Side chains at the interface of a minibinder and a recombinase domain

The target is a resolvase/invertase-type recombinase catalytic domain-containing protein from Gammaproteobacteria, possibly one domain of a longer chain.

Target sequence: MALIGYARVSTQEQDLEAQVAALERHGCEKMFSGKQSGNSLDNVKKLDDLLDYIREGDVVCVTKLDRLGRSLKGIMTAIDGIHSKGAALTTLDGVINSADDSPFGNA

Starting design: MSEPARLAMRIARKQFGDEYANLELLRMRPAEDSGIRIYEMRFRDKNGNLVTIMLFIDKNGKPYVVARGHSYRYIQ

The 76-residue binder lays four strands against the target. Binder M54, F56, Y64 and V66 cover a largely nonpolar helical surface that includes target L72, M76 and I79. Alongside, binder A31 and D33 rest on target V95, binder R29, E40 and R42 hydrogen-bond to the backbone of the target loop around it, and binder R27 forms a salt bridge with target D100.

All structures and binding outcomes here are predicted by computation, not measured. Each variant is built on the current lead, the best design so far, and its mutations are kept only if it takes over.

1. Model output for L to T at position 25, D to T at 58 and Y to D at 72: greatly impaired binding. No reliable pose emerges. Binder L25 has no steady contact in the starting design, while D58 and Y72 only graze target L72 and D80 respectively. An aspartate near target D80 could be repelled, but the three effects cannot be separated.

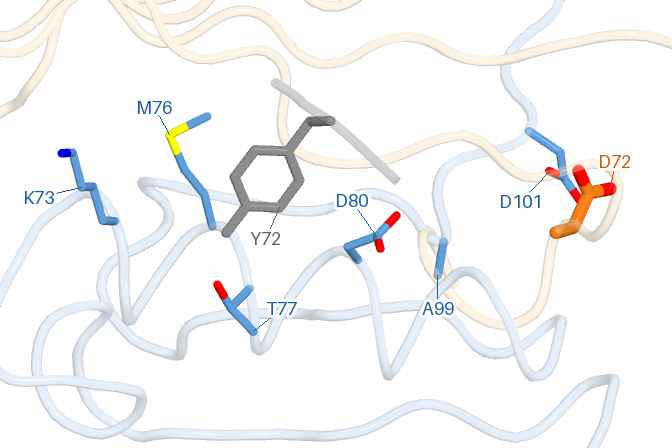
Y to D at binder position 72, overlaid on the earlier pose near target M76, T77 and D80, with the old side chain gray, the new one orange and target residues blue. The close-ups each come from a single predicted structure, whose polar contacts are dashed; the description keeps to bonds found in a majority of the models.

2. With R to E at position 27 and V to K at 65, the predicted bond with the target is far weaker than in the current lead. The model finds no convincing placement. Binder R27 lies against target D100 and F104, and glutamate would turn its salt bridge with D100 into a meeting of like charges. Lysine may also be unwelcome where binder V65 brushes the nonpolar target M76.

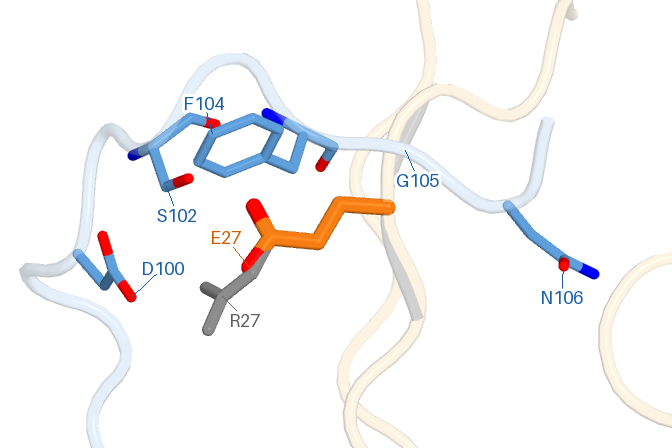
R to E at binder position 27, overlaid on the earlier pose near target D100 and F104.

3. Swapped into the current lead, I to K at position 38, Y to F at 72 and Y to L at 74 sharply impair predicted binding. The pose becomes uncertain. All three original residues touch the target only lightly, but binder I38 faces target L65, V95 and I96, nonpolar company that would probably suit a charge poorly.

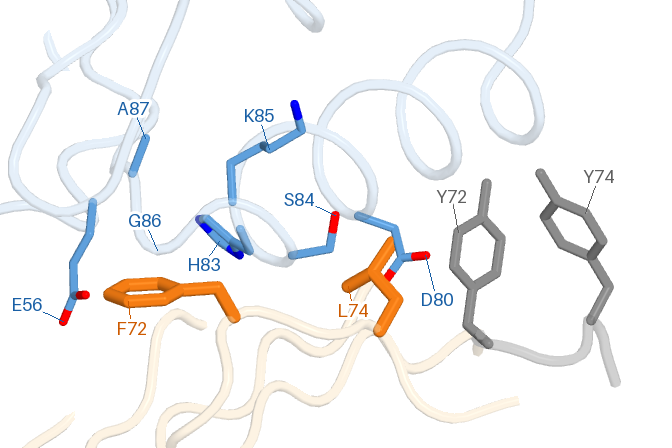
Y to L at binder position 74 and Y to F at 72, overlaid on the earlier pose near target E56, D80 and H83.

4. Model output for S to K at position 34 and I to H at 75: improved binding. Both sit in binder loops and start without steady contacts. The long, positive K34 reaches target D66 and forms a salt bridge, while H75 stays free. The bridge is the likelier explanation, though neither mutation is tested alone. This variant becomes the current lead.

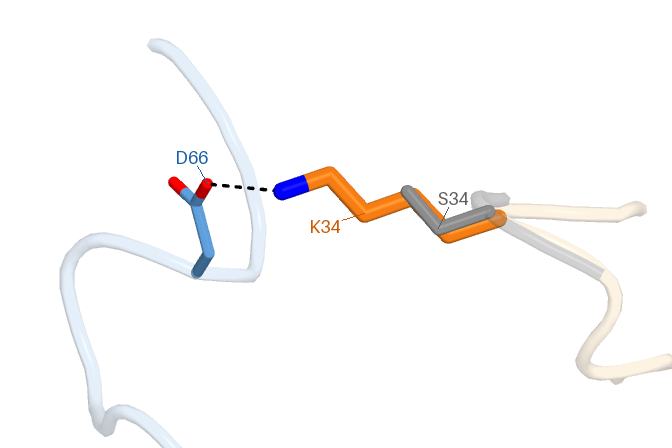
S to K at binder position 34, with target D66.

5. With R to H at position 27, R to H at 42 and D to M at 58, the modelled bond is much weaker than in the current lead. No dependable pose remains. In the lead, binder R27 hydrogen-bonds to the backbone of target D100, and binder R42 pairs with target D101. Histidine, shorter and mostly uncharged, probably cannot serve this acidic loop as arginine does, though binder M58 may share the blame.

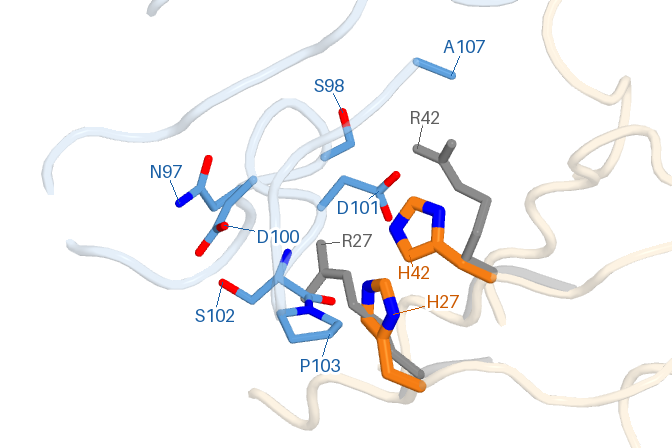
R to H at binder positions 27 and 42, overlaid on the earlier pose near target D100 and D101.

6. Introduced alone, E to N at position 40 leaves predicted binding about the same. On the second strand, binder E40 hydrogen-bonds to the backbone of target N97 and S98; the shorter amide bonds to that of V95 and N97. The pose shifts, adding contacts with target S98 and D100 but costing binder R29 its bonds to the backbone of target G94 and V95. Gains and losses appear to cancel, and the lead stands.

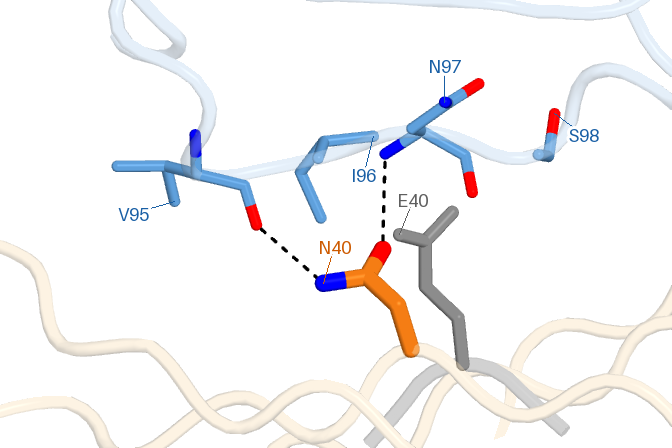
E to N at binder position 40, with target V95, I96, N97 and S98.

7. Model output for K to E at position 34, I to K at 36 and F to Y at 56: severely impaired binding. The complex cannot be placed with confidence. Each mutation has a plausible cost. Binder E34 would oppose target D66, K36 puts a charge where isoleucine meets target L72, and Y56 brings a hydroxyl to the greasy patch of target L72, M76 and I79.

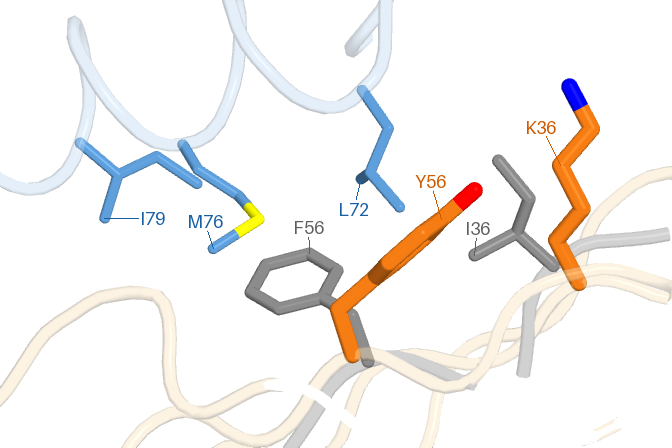
F to Y at binder position 56 and I to K at 36, overlaid on the earlier pose near target L72, M76 and I79.

8. In the variant with F to Y at position 16, the predicted bond is weaker than in the current lead. Neither residue, in the binder's first helix, makes steady contact with the target. Yet binder R27 loses its hydrogen bond to the backbone of target D100, and binder E40 its packing against target N97. The effect seems indirect, and the contacts do not reveal its route.

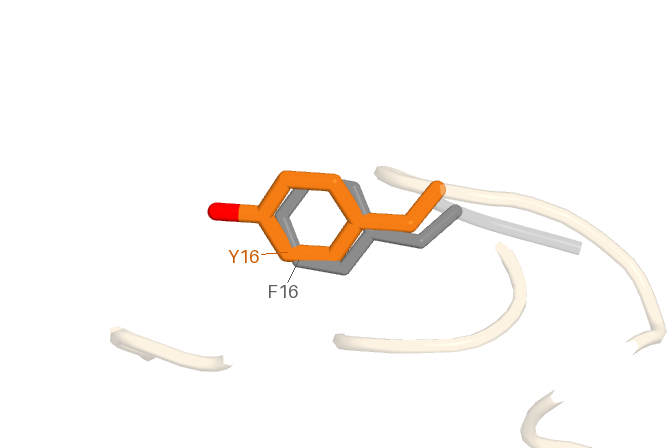
F to Y at binder position 16, with no target residue close enough to draw.

9. Swapped in together, D to H at position 33, E to N at 40 and T to V at 52 boost predicted binding. Binder D33 sits near the like charge of target D93, whereas H33 settles against target L65 and D66. Binder N40 again bonds to the backbone of target V95 and N97, and V52 gains a contact with target S98. As the pose shifts, binder R42 bonds to the backbone of target N97 and A99 and binder L50 meets target D100, although R27, R29 and M54 each give up a contact. Since N40 alone is neutral, the gain probably needs at least one of its companions, perhaps through relief of charge repulsion. All three enter the current lead.

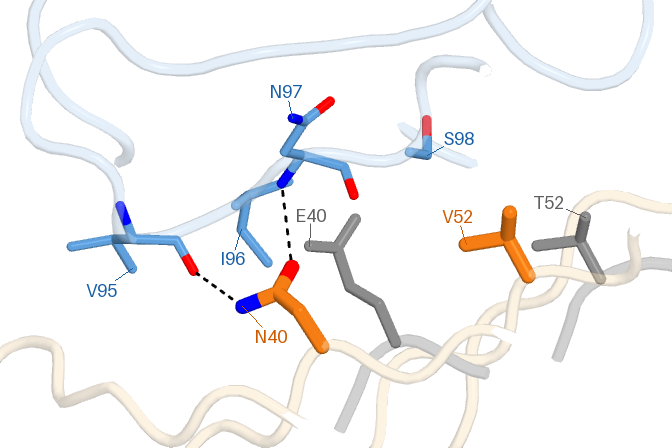
E to N at binder position 40 and T to V at 52, with target V95, I96, N97 and S98.

10. Model output for L to K at position 50 and R to A at 68: impaired binding. Binder R68, on the fourth strand, lies against target H83 and A88, hydrogen-bonds to the backbone of target S98 and forms a salt bridge with target D100. Alanine keeps only the H83 contact. Binder K50, despite its complementary charge, loses leucine's hold on target D100, so either mutation could contribute.

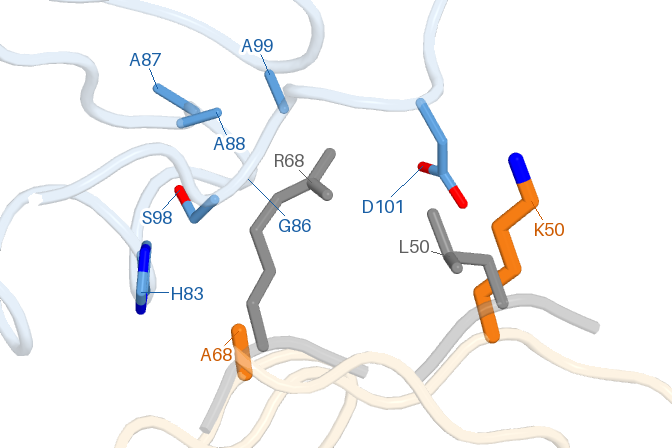
R to A at binder position 68 and L to K at 50, with target H83, A88, S98 and D101.

11. With E to K at position 32, H to Y at 33 and R to L at 68, the computed bond is far weaker than in the current lead. Binder K32 skims target V95 as before, and Y33 adds hydrogen bonds to target D66. Binder L68 preserves the packing against target H83 and A88 but neither of arginine's polar links, a loss that may outweigh what tyrosine adds.

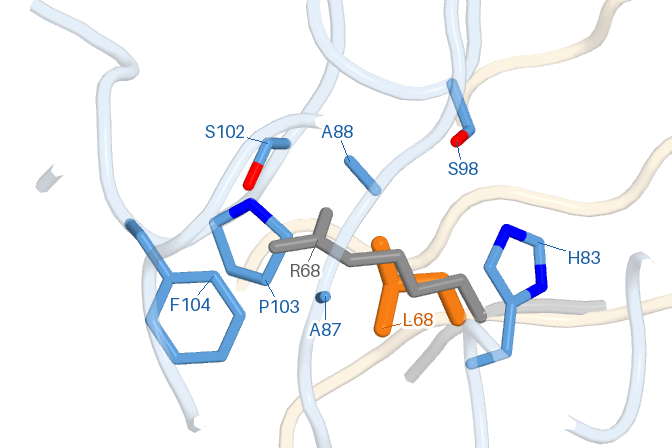
R to L at binder position 68, with target H83, A88 and S98.

12. On its own, R to H at position 68 impairs predicted binding. The ring touches target H83 and G86 but gives up A88, the S98 backbone bond and the D100 salt bridge. This isolated mutation suggests that arginine's reach and charge matter here, spanning the gap between the target's helix and its acidic loop.

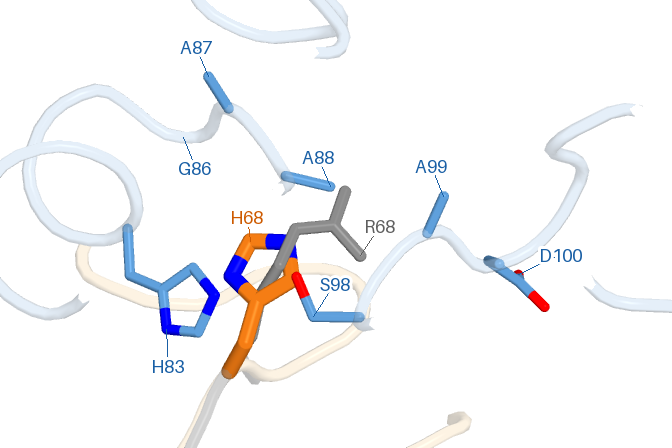
R to H at binder position 68, with target H83, G86, S98 and D100.

13. Model output for I to L at position 11: essentially unaltered binding. The mutation exchanges similar nonpolar side chains in the binder's first helix, and neither has a steady target contact. The current lead is retained.

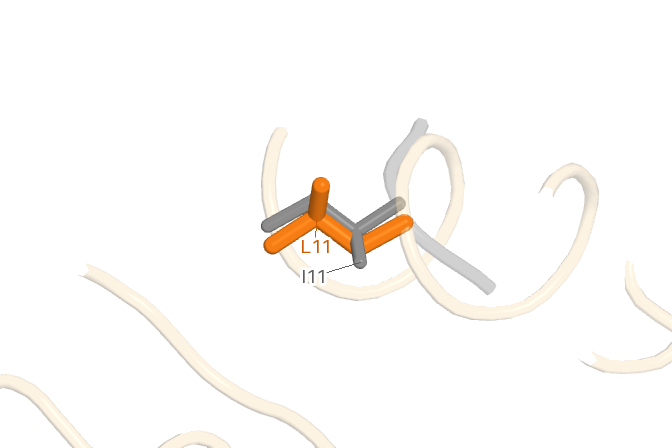
I to L at binder position 11, with no target residue near enough to show.

14. With F to M at position 43, D to I at 58 and R to K at 68, the predicted bond is much weaker than in the current lead. Binder M43 stays off the interface, and I58 gains packing against target L72. Binder K68 keeps a positive charge yet makes neither of arginine's polar links, hinting that charge alone is insufficient. Binder Y64 also trades target L72 for a hydrogen bond to target D80, and binder V66 leaves target M76 and I79, so no single cause stands out.

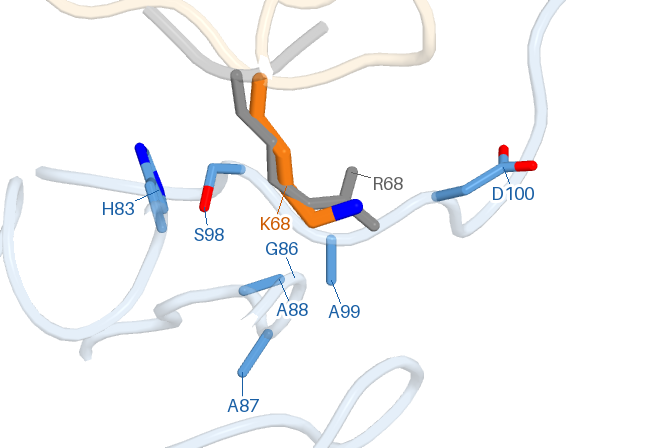
R to K at binder position 68, with target H83, A87, A88, S98 and D100.

15. Swapped into the current lead, N to Q at position 40, M to I at 54 and V to I at 66 weaken predicted binding. The longer binder Q40 keeps the backbone bond to target N97 but misses V95. Binder I54 leaves target I96 and S98 and only grazes H83, while I66 still covers target M76 and I79. The pose shifts and binder R42 loses both backbone bonds, suggesting a poorer fit along the target loop.

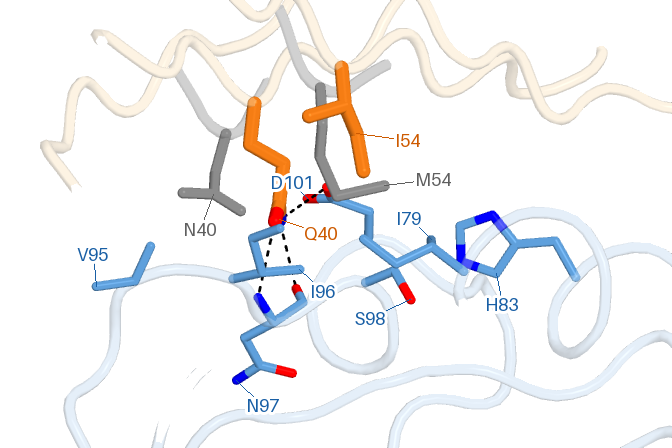
N to Q at binder position 40 and M to I at 54, with target H83, V95, I96, N97 and S98.

16. Model output for A to L at position 31 and R to Q at 68: greatly impaired binding. No trustworthy pose is found. Leucine may be too bulky where binder A31 meets target V95, and neutral glutamine cannot reproduce the salt bridge to target D100.

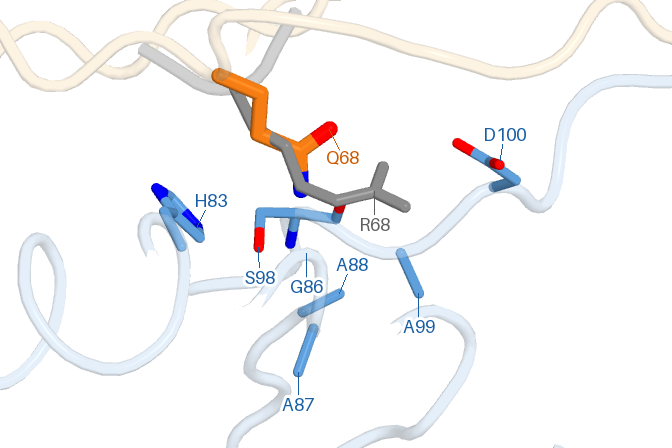
R to Q at binder position 68, overlaid on the earlier pose near target H83, S98 and D100.

17. In the variant with only M to I at position 54, the predicted bond is stronger than in the current lead. On the third strand, binder I54 keeps methionine's contact with target I96 and drops that with S98. The contacts do not explain the gain, though a stiffer, branched side chain generally suits a strand. The decline in variant 15 therefore probably involves its other mutations. This variant becomes the current lead.

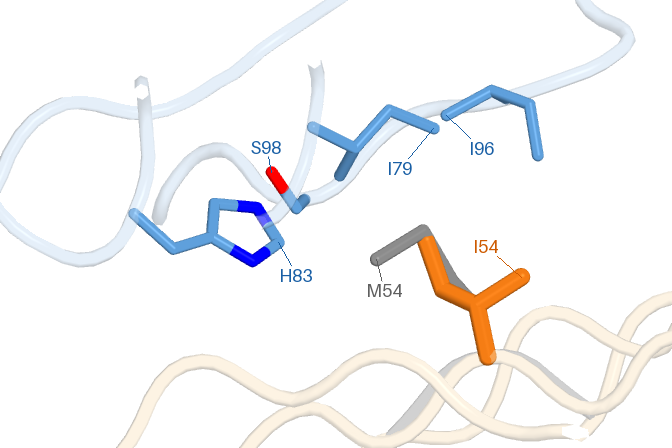
M to I at binder position 54, with target I96 and S98.

18. Placed in the current lead, V to N at position 66 strongly impairs predicted binding. Binder N66 keeps target I79 and hydrogen-bonds to target H83, but it lets go of target M76, and the backbone of binder A67 loses its own bond to H83. The amide apparently exchanges one hydrogen bond for another while sacrificing nonpolar packing.

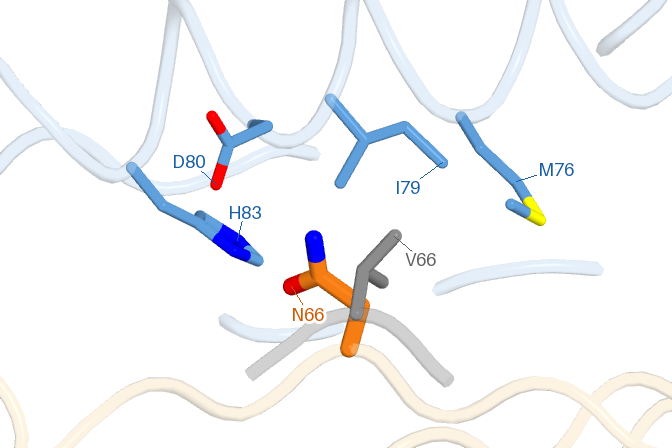
V to N at binder position 66, with target M76, I79 and H83.

The best design overall is variant 17, which carries H33, K34, N40, V52, I54 and H75. It is predicted to bind far better than the starting design, with a confidently modelled interface.

Final design: MSEPARLAMRIARKQFGDEYANLELLRMRPAEHKGIRIYNMRFRDKNGNLVVIILFIDKNGKPYVVARGHSYRYHQ

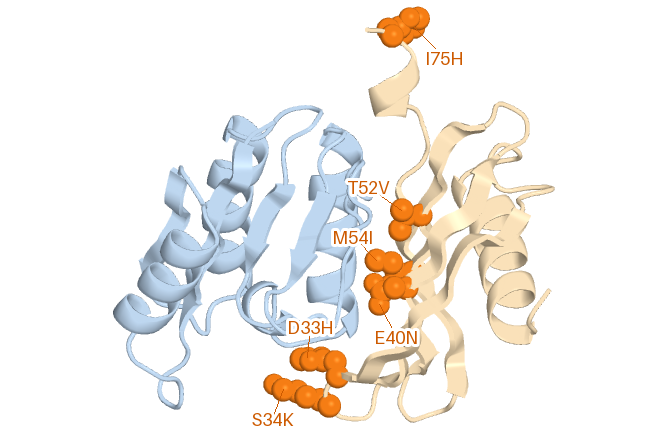
The whole final complex, with the target pale blue, the binder pale orange and side chains that differ from the start as orange spheres.

The predictions favor a nonpolar center with polar anchors around it. Binder I36, I38, I54, F56, Y64 and V66 cover target L72, M76, I79 and I96, and small A31 fits against target V95. Isoleucine is preferred to methionine at binder position 54, and valine to asparagine at 66. Along the target loop, the favored design uses the short amide of binder N40 to bond to the backbone of target V95 and N97, with binder V52 and L50 resting on target S98 and D100.

The acidic edges are best met by positive side chains: binder K34 at target D66, with H33 packed beside it, binder R27 and R42 at target D101, and binder R68 at target D100. Every variant that replaces R68 is predicted to bind less well, even with lysine. The predictions argue against shortening these arginines, facing the target's aspartates with acids, or adding polar groups to the nonpolar center, although much of that evidence comes from combined mutations.